Student: The target is arsenate reductase from Pseudomonadota: MSTVKIYGIKACDTMKKALTWLESHDIDFEFHDYKKTPIDEQSLEDWLSQVPWDELINKRGTTWRKLSDEDKSDIDNAKAIRLIQSNNSMIKRPVLKIDNQIHLGFKADSYAHLFETND

The starting nanobody, numbered sequentially along its chain, is: QVQLQESGGGLVQPGGSLRLSCAASGRIPPDGPMSWFRQAPGKEREFVAVAPKFYDMTFYADSVQGRFTVSRDDAKNTVYLQMNSLKPEDTAVYYCAIGVRTSSPRRSYYWGQGTQVTVSS

Predicted complex (target, then binder):
Amino acid sequence: MSTVKIYGIKACDTMKKALTWLESHDIDFEFHDYKKTPIDEQSLEDWLSQVPWDELINKRGTTWRKLSDEDKSDIDNAKAIRLIQSNNSMIKRPVLKIDNQIHLGFKADSYAHLFETND
Amino acid sequence: QVQLQESGGGLVQPGGSLRLSCAASGRIPPDGPMSWFRQAPGKEREFVAVAPKFYDMTFYADSVQGRFTVSRDDAKNTVYLQMNSLKPEDTAVYYCAIGVRTSSPRRSYYWGQGTQVTVSS
């Protein structure tokens, strides 16, 4: 059975668009709200095996901008995990996971392609 | 199996309001979202609104956002659709549906019989 999980913060406008798309297209999915449940380290390790840390971190948000210069320097996967674990709001949203593959952000055309081949 | 019975449809003037109800009975899927769809004459059925079981959010088609409100009463196994500021374009048969998990990412649904809503001068 294919599994669909979507991760993010429910109050985000882009997150609402993604959730509306999934619901209106009859996709059965599990929603992980970072505000209710912190993301676990194993999930972050898996995601960072698929994408670079600087694609996963939302550098446009206030959480990133408030980091010290030391925090922003010499980032590798291990440091990125520690930074994200200290504040999950740094993760880009949504993260869509289909089985083990993740997809960052929301575009309706991209979601349509992802689910058309599985129908 | 599960049975879904819609009520509350009728004839209303533009700008008016209606409240639809849908009661579920029988073997109700425990985790299924409860949804409203509609079908206007000559058109495909379209999504209207959904109240998921496990999170405190509701979702709406763009065409009804801000005018329609979905809610559910789990104790009564009932979903409601409050329709305000109705337009002639809202004229359709409104269907209640409850989602069922399948072996694919897509849901199947159990469907109600539908209730007619007509918005006319």

Tutor: All the structures and binding outcomes we discuss are computed predictions, not measurements.

Student: What does F59I do in the binder's CDR2?

Tutor: It scores far below the starting design. The binder's Phe59 lies against Leu19, Thr20 and Glu23 on a target helix. With isoleucine the binder has no reliable placement, so the broad ring may be needed in this setting.

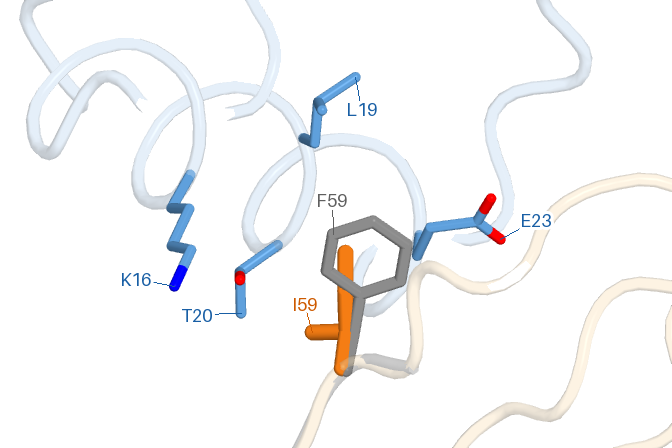
F59I overlaid on the earlier pose, with the old side chain gray, the new one orange and target Lys16, Leu19, Thr20 and Glu23 blue. These views use one predicted model apiece and draw its polar contacts as dashes; the discussion ignores those that don't recur across predictions.

Student: And Y55H+T102S, in CDR2 and CDR3?

Tutor: Computed binding goes down sharply, and the pose becomes uncertain. Binder Tyr55 hydrogen-bonds to target Glu23 and rests on target Phe29 and Phe31, whereas binder Thr102 only grazes target Met1. Losing the tyrosine seems the likelier cause, though the substitutions come together.

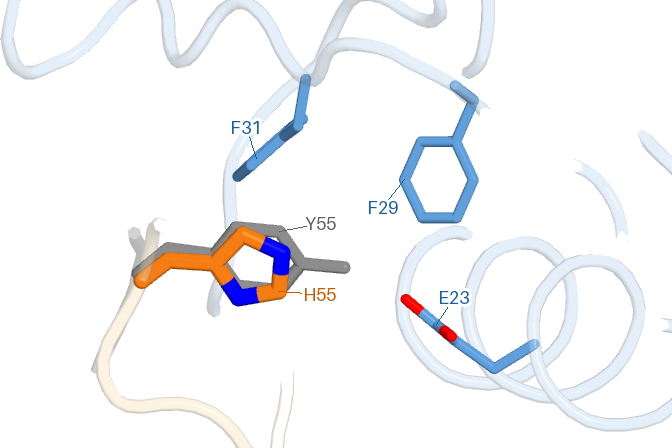
Y55H beside target Glu23, Phe29 and Phe31.

Student: How about P105I in CDR3?

Tutor: That is a predicted loss. Binder Pro105 touches target Ser2 and forms a backbone hydrogen bond with target Asp28. The isoleucine design finds no convincing pose, perhaps because proline's rigid ring shapes the loop for that bond.

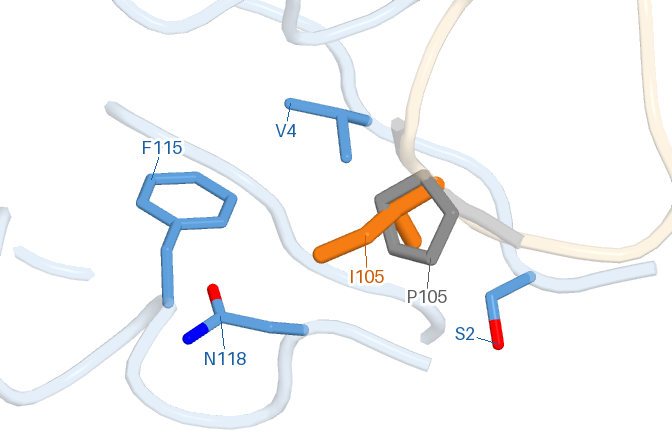
P105I with target Ser2, Val4, Phe115 and Asn118.

Student: What happens with P52K+F54R in CDR2?

Tutor: Predicted affinity is higher, and this becomes the running best. Binder Pro52 hardly reaches target Glu23, but the long, positive Lys52 forms a salt bridge with it. Binder Phe54 has no lasting contact, and Arg54 only brushes target Glu30. The pose shifts, so binder Tyr55 gains packing on Glu30 and hydrogen bonds with target Lys10 and the Phe31 backbone, while binder Arg107 stops packing against target Ile27. The salt bridge is a plausible cause, but this pair cannot separate the effects.

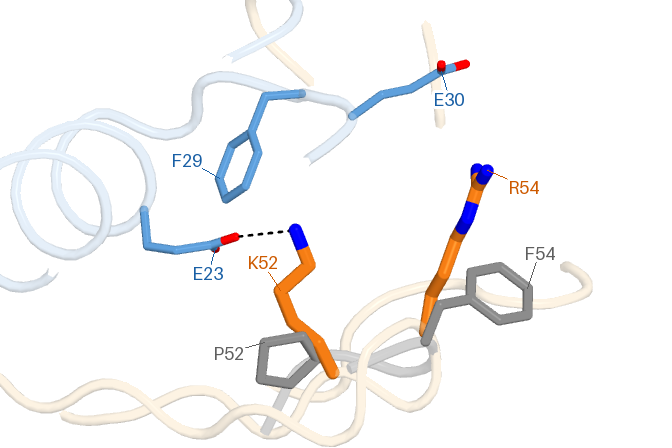
P52K+F54R near target Glu23, Phe29 and Glu30.

Student: Building on that, what does G32P do in CDR1?

Tutor: It scores level with the running best and is not kept. Neither residue holds a contact with the target. Binder Tyr55 trades its packing on target Glu30 and its bond to the Phe31 backbone for packing on target Asp33 and Lys36, apparently an even exchange.

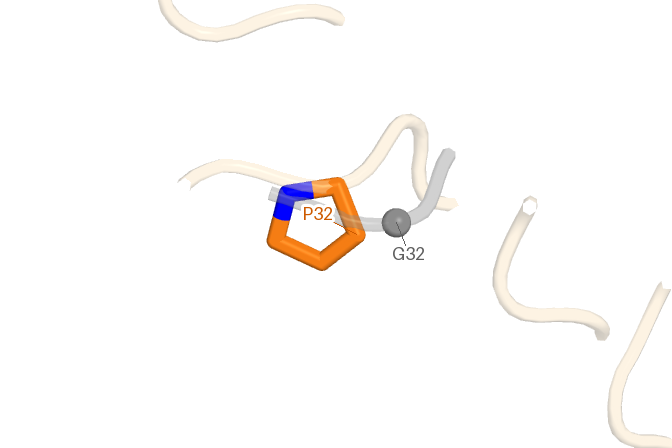
G32P, with no target residue close enough to draw.

Student: What about Y55T+R107F, in CDR2 and CDR3?

Tutor: This is expected to be a weaker binder, and it docks differently. Binder Thr55 keeps none of the tyrosine's contacts. Binder Arg107 forms salt bridges with target Glu23 and Asp28, which an uncharged ring cannot replace, and Phe107 instead settles against target Trp21, His25, Ile27, Phe115 and Glu116. Either substitution, or both, could be responsible.

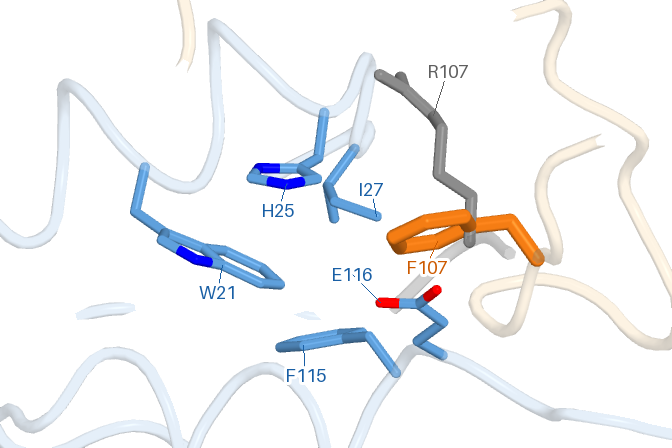
R107F with target Trp21, His25, Ile27, Phe115 and Glu116, the old binder overlaid on the new pose.

Student: And F59I, this time on top of P52K+F54R?

Tutor: Computed binding goes up, making this the running best. Binder Ile59 covers target Leu19, Thr20 and Glu23 as phenylalanine does. In the binder's framework, Phe47 now reaches Glu23, and the Tyr60 backbone hydrogen-bonds to Thr20. In the shifted pose, a smaller hydrophobic side chain may let the framework approach the helix. The same substitution is a large predicted loss in the starting design, so its effect depends on its surroundings.

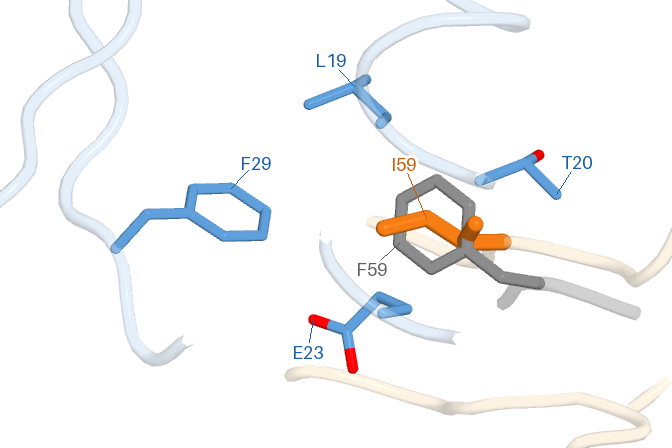
F59I against target Leu19, Thr20, Glu23 and Phe29.

Student: With Ile59 carried forward, what does M57L do in CDR2?

Tutor: Predicted affinity barely moves, so methionine stays. Binder Met57 nestles among target Lys10, Leu19, Phe29 and Phe31. Leucine keeps all but Phe29, and binder Pro105 loses touch with target Val4. A similarly sized hydrophobic side chain seems sufficient.

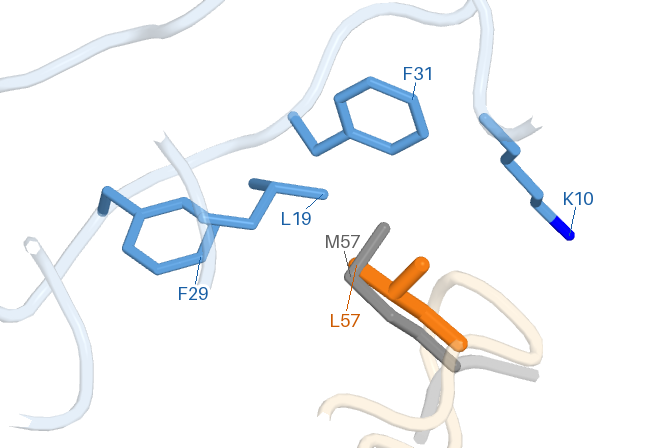
M57L among target Lys10, Leu19, Phe29 and Phe31.

Student: And K53W, in the same loop?

Tutor: It scores about the same and is set aside. Neither lysine nor tryptophan engages the target steadily, so the added bulk brings no packing. Binder Pro105 again slips off target Val4.

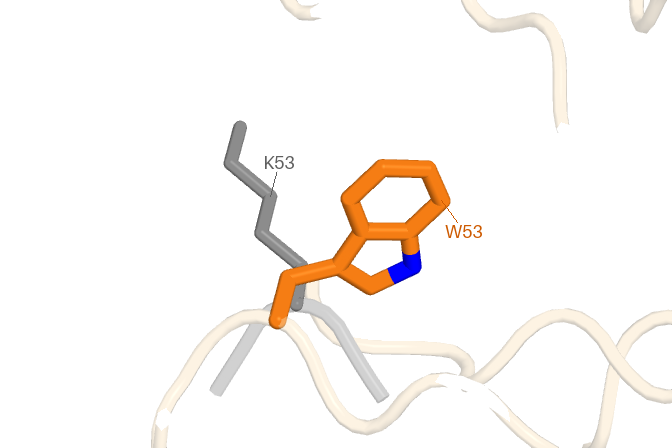
K53W, with no target residue within drawing range.

Student: What comes of D31N+K52P, in CDR1 and CDR2?

Tutor: A large predicted loss, with no dependable pose. Binder Asp31 has no stable partner on the target, while restoring proline removes the salt bridge from binder Lys52 to target Glu23. That points toward position 52, without isolating it.

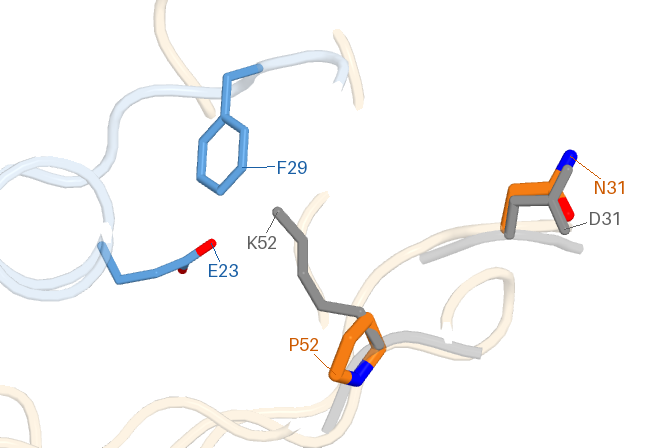
D31N+K52P overlaid on the earlier pose, with target Glu23 and Phe29.

Student: How does S108G fare in CDR3?

Tutor: Computed binding holds steady, and serine is retained. Neither residue makes a persistent target contact. Next door, binder Arg107 loses its packing on target Asp26 and its hydrogen bond to the target's Ile27 backbone, but keeps its salt bridges, which may matter more.

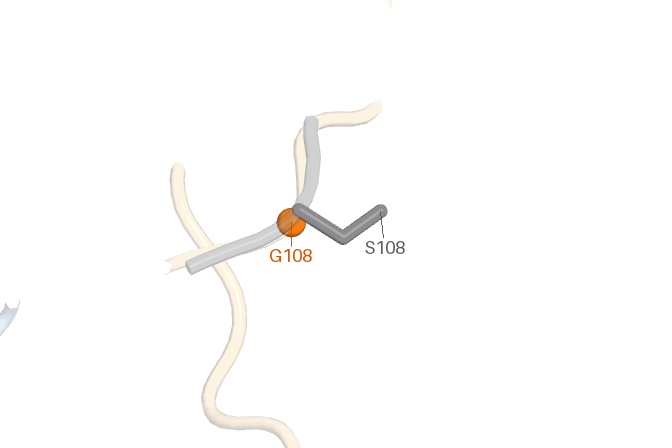
S108G, with no target residue near enough to show.

Student: What about M57S?

Tutor: It scores far below the running best. Binder Ser57 only skims target Lys10 and gives up methionine's packing on target Leu19, Phe29 and Phe31. Binder Tyr55 also loses hydrogen bonds and packing. New polar contacts appear, including a salt bridge from binder Arg54 to target Glu30, but they apparently cannot make up for uncovering the hydrophobic patch.

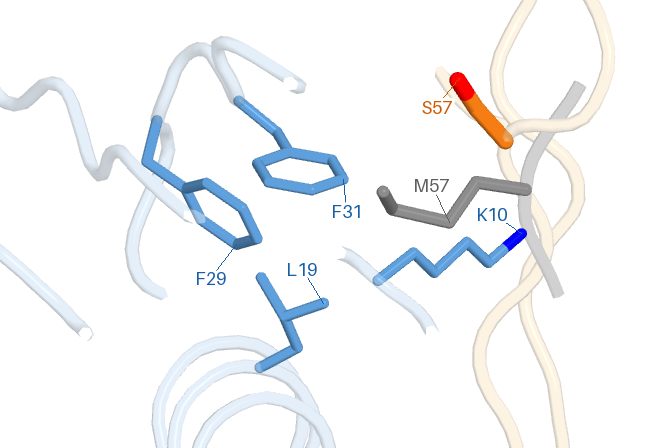
M57S with target Lys10, Leu19, Phe29 and Phe31.

Student: And I28T+M57L, in CDR1 and CDR2?

Tutor: There is no clear predicted change, and neither is adopted. Binder position 28 has no regular target contact before or after. Binder Leu57 here packs only on target Lys10 and Leu19, which suggests that partial hydrophobic cover can suffice.

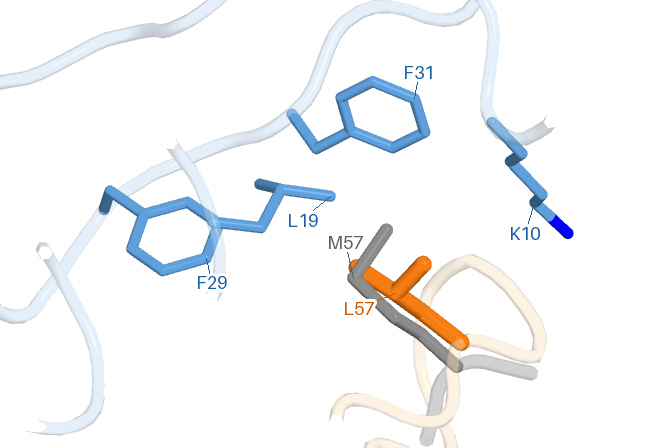
M57L beside target Lys10, Leu19, Phe29 and Phe31.

Student: What does R101K do in CDR3?

Tutor: Predicted affinity is about equal, so arginine remains. Binder Lys101 preserves the salt bridge to target Asp28, suggesting that either positive side chain serves.

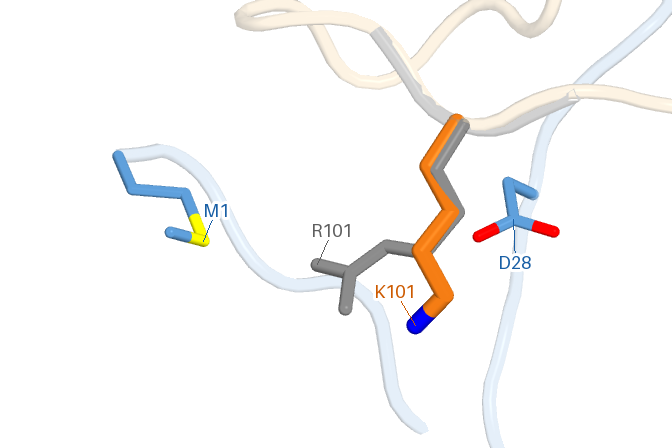
R101K near target Met1 and Asp28.

Student: How about D31N+M57L?

Tutor: It roughly ties with the running best, which stands. Binder Asn31, like aspartate, makes no lasting contact, and binder Leu57 lies on target Lys10, Leu19 and Phe31. Since D31N is tolerated here, K52P looks like the cause of the large predicted loss with D31N+K52P.

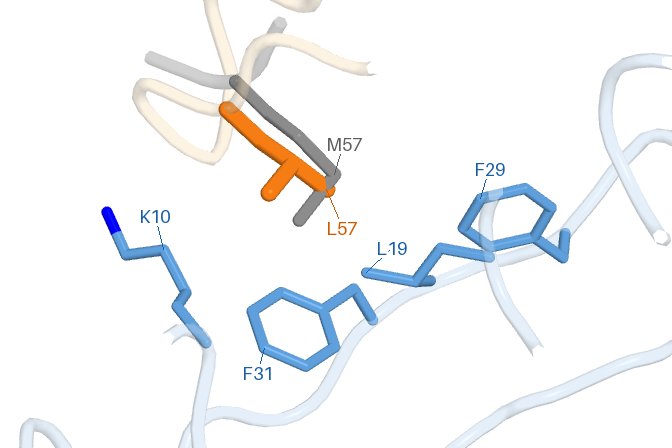
M57L next to target Lys10, Leu19, Phe29 and Phe31.

Student: What happens with R107Y?

Tutor: Computed binding goes down. Binder Tyr107 keeps the backbone hydrogen bond with target Asp26 and hydrogen-bonds to target Asp28, but the salt bridges to target Glu23 and Asp28 are gone. Binder Pro105 also leaves target Val4 and Phe115. A neutral hydroxyl seems a poor replacement for a positive charge on this acidic surface.

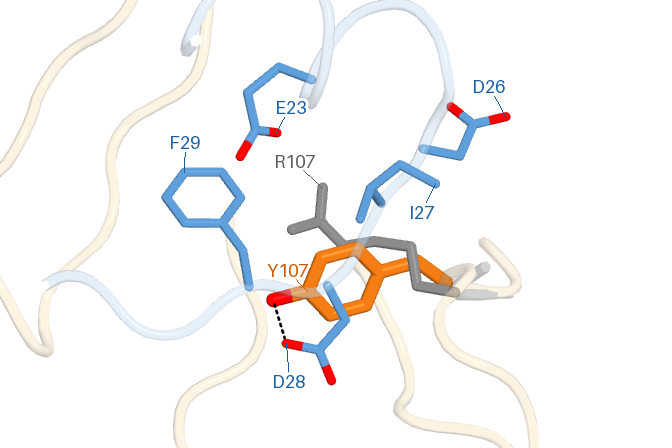
R107Y with target Glu23, Asp26, Ile27, Asp28 and Phe29.

Student: And R107G?

Tutor: Predicted affinity is far lower, and the binder cannot be placed with confidence. Glycine offers neither arginine's charge nor the packing that tyrosine retains, and its flexibility may also loosen CDR3.

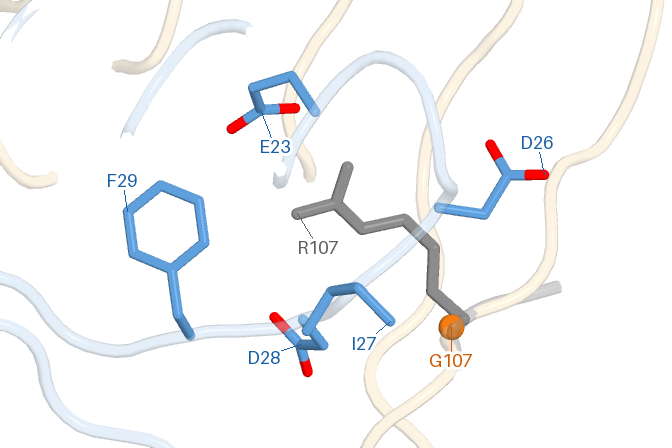
R107G beside target Glu23, Asp26, Ile27, Asp28 and Phe29.

Student: What does Y55Q do?

Tutor: It is expected to be a much weaker binder, with no trustworthy pose. Binder Tyr55 rests on target Glu30 and Phe31, hydrogen-bonds to the Phe31 backbone, and bonds to target Lys10 through its own backbone. Glutamine can form hydrogen bonds too, so the large aromatic ring is probably part of what is needed.

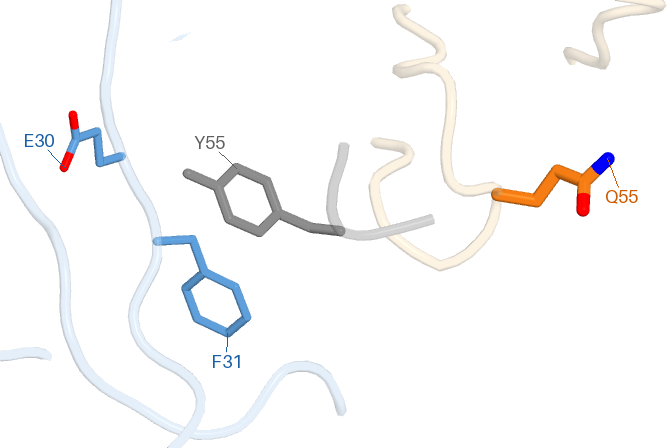
Y55Q overlaid on the earlier pose, with target Glu30 and Phe31.

Student: Which design comes out best overall?

Tutor: The one carrying P52K+F54R+F59I, which scores far above the start and has a confidently predicted interface: QVQLQESGGGLVQPGGSLRLSCAASGRIPPDGPMSWFRQAPGKEREFVAVAKKRYDMTIYADSVQGRFTVSRDDAKNTVYLQMNSLKPEDTAVYYCAIGVRTSSPRRSYYWGQGTQVTVSS

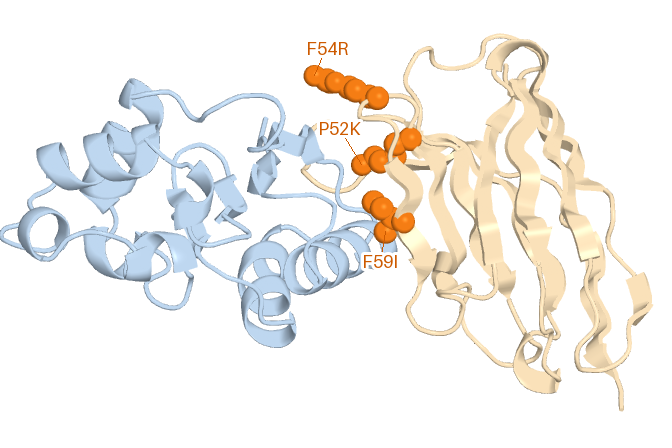
The final complex, with the target pale blue, the binder pale orange and the side chains changed by P52K+F54R+F59I as orange spheres.

Student: So what does this target want from a binder?

Tutor: The predictions favor positive charges facing target Glu23 and Asp28. On the binder, that means lysine at 52, arginine at 107, and arginine or lysine at 101. They also favor hydrophobic cover around target Leu19, Phe29 and Phe31, supplied by binder Tyr55, methionine or leucine at 57, and isoleucine at 59, though isoleucine is preferred only with P52K+F54R in place. Proline suits binder position 105, where the backbone pairs with target Asp28.

They disfavor removing the charge at binder position 52 or 107, putting a small polar residue at 57, or replacing Tyr55 with a smaller polar side chain. The substitutions tried at binder positions 28, 31, 32, 53 and 108, which lack steady target contacts, appear to make little difference.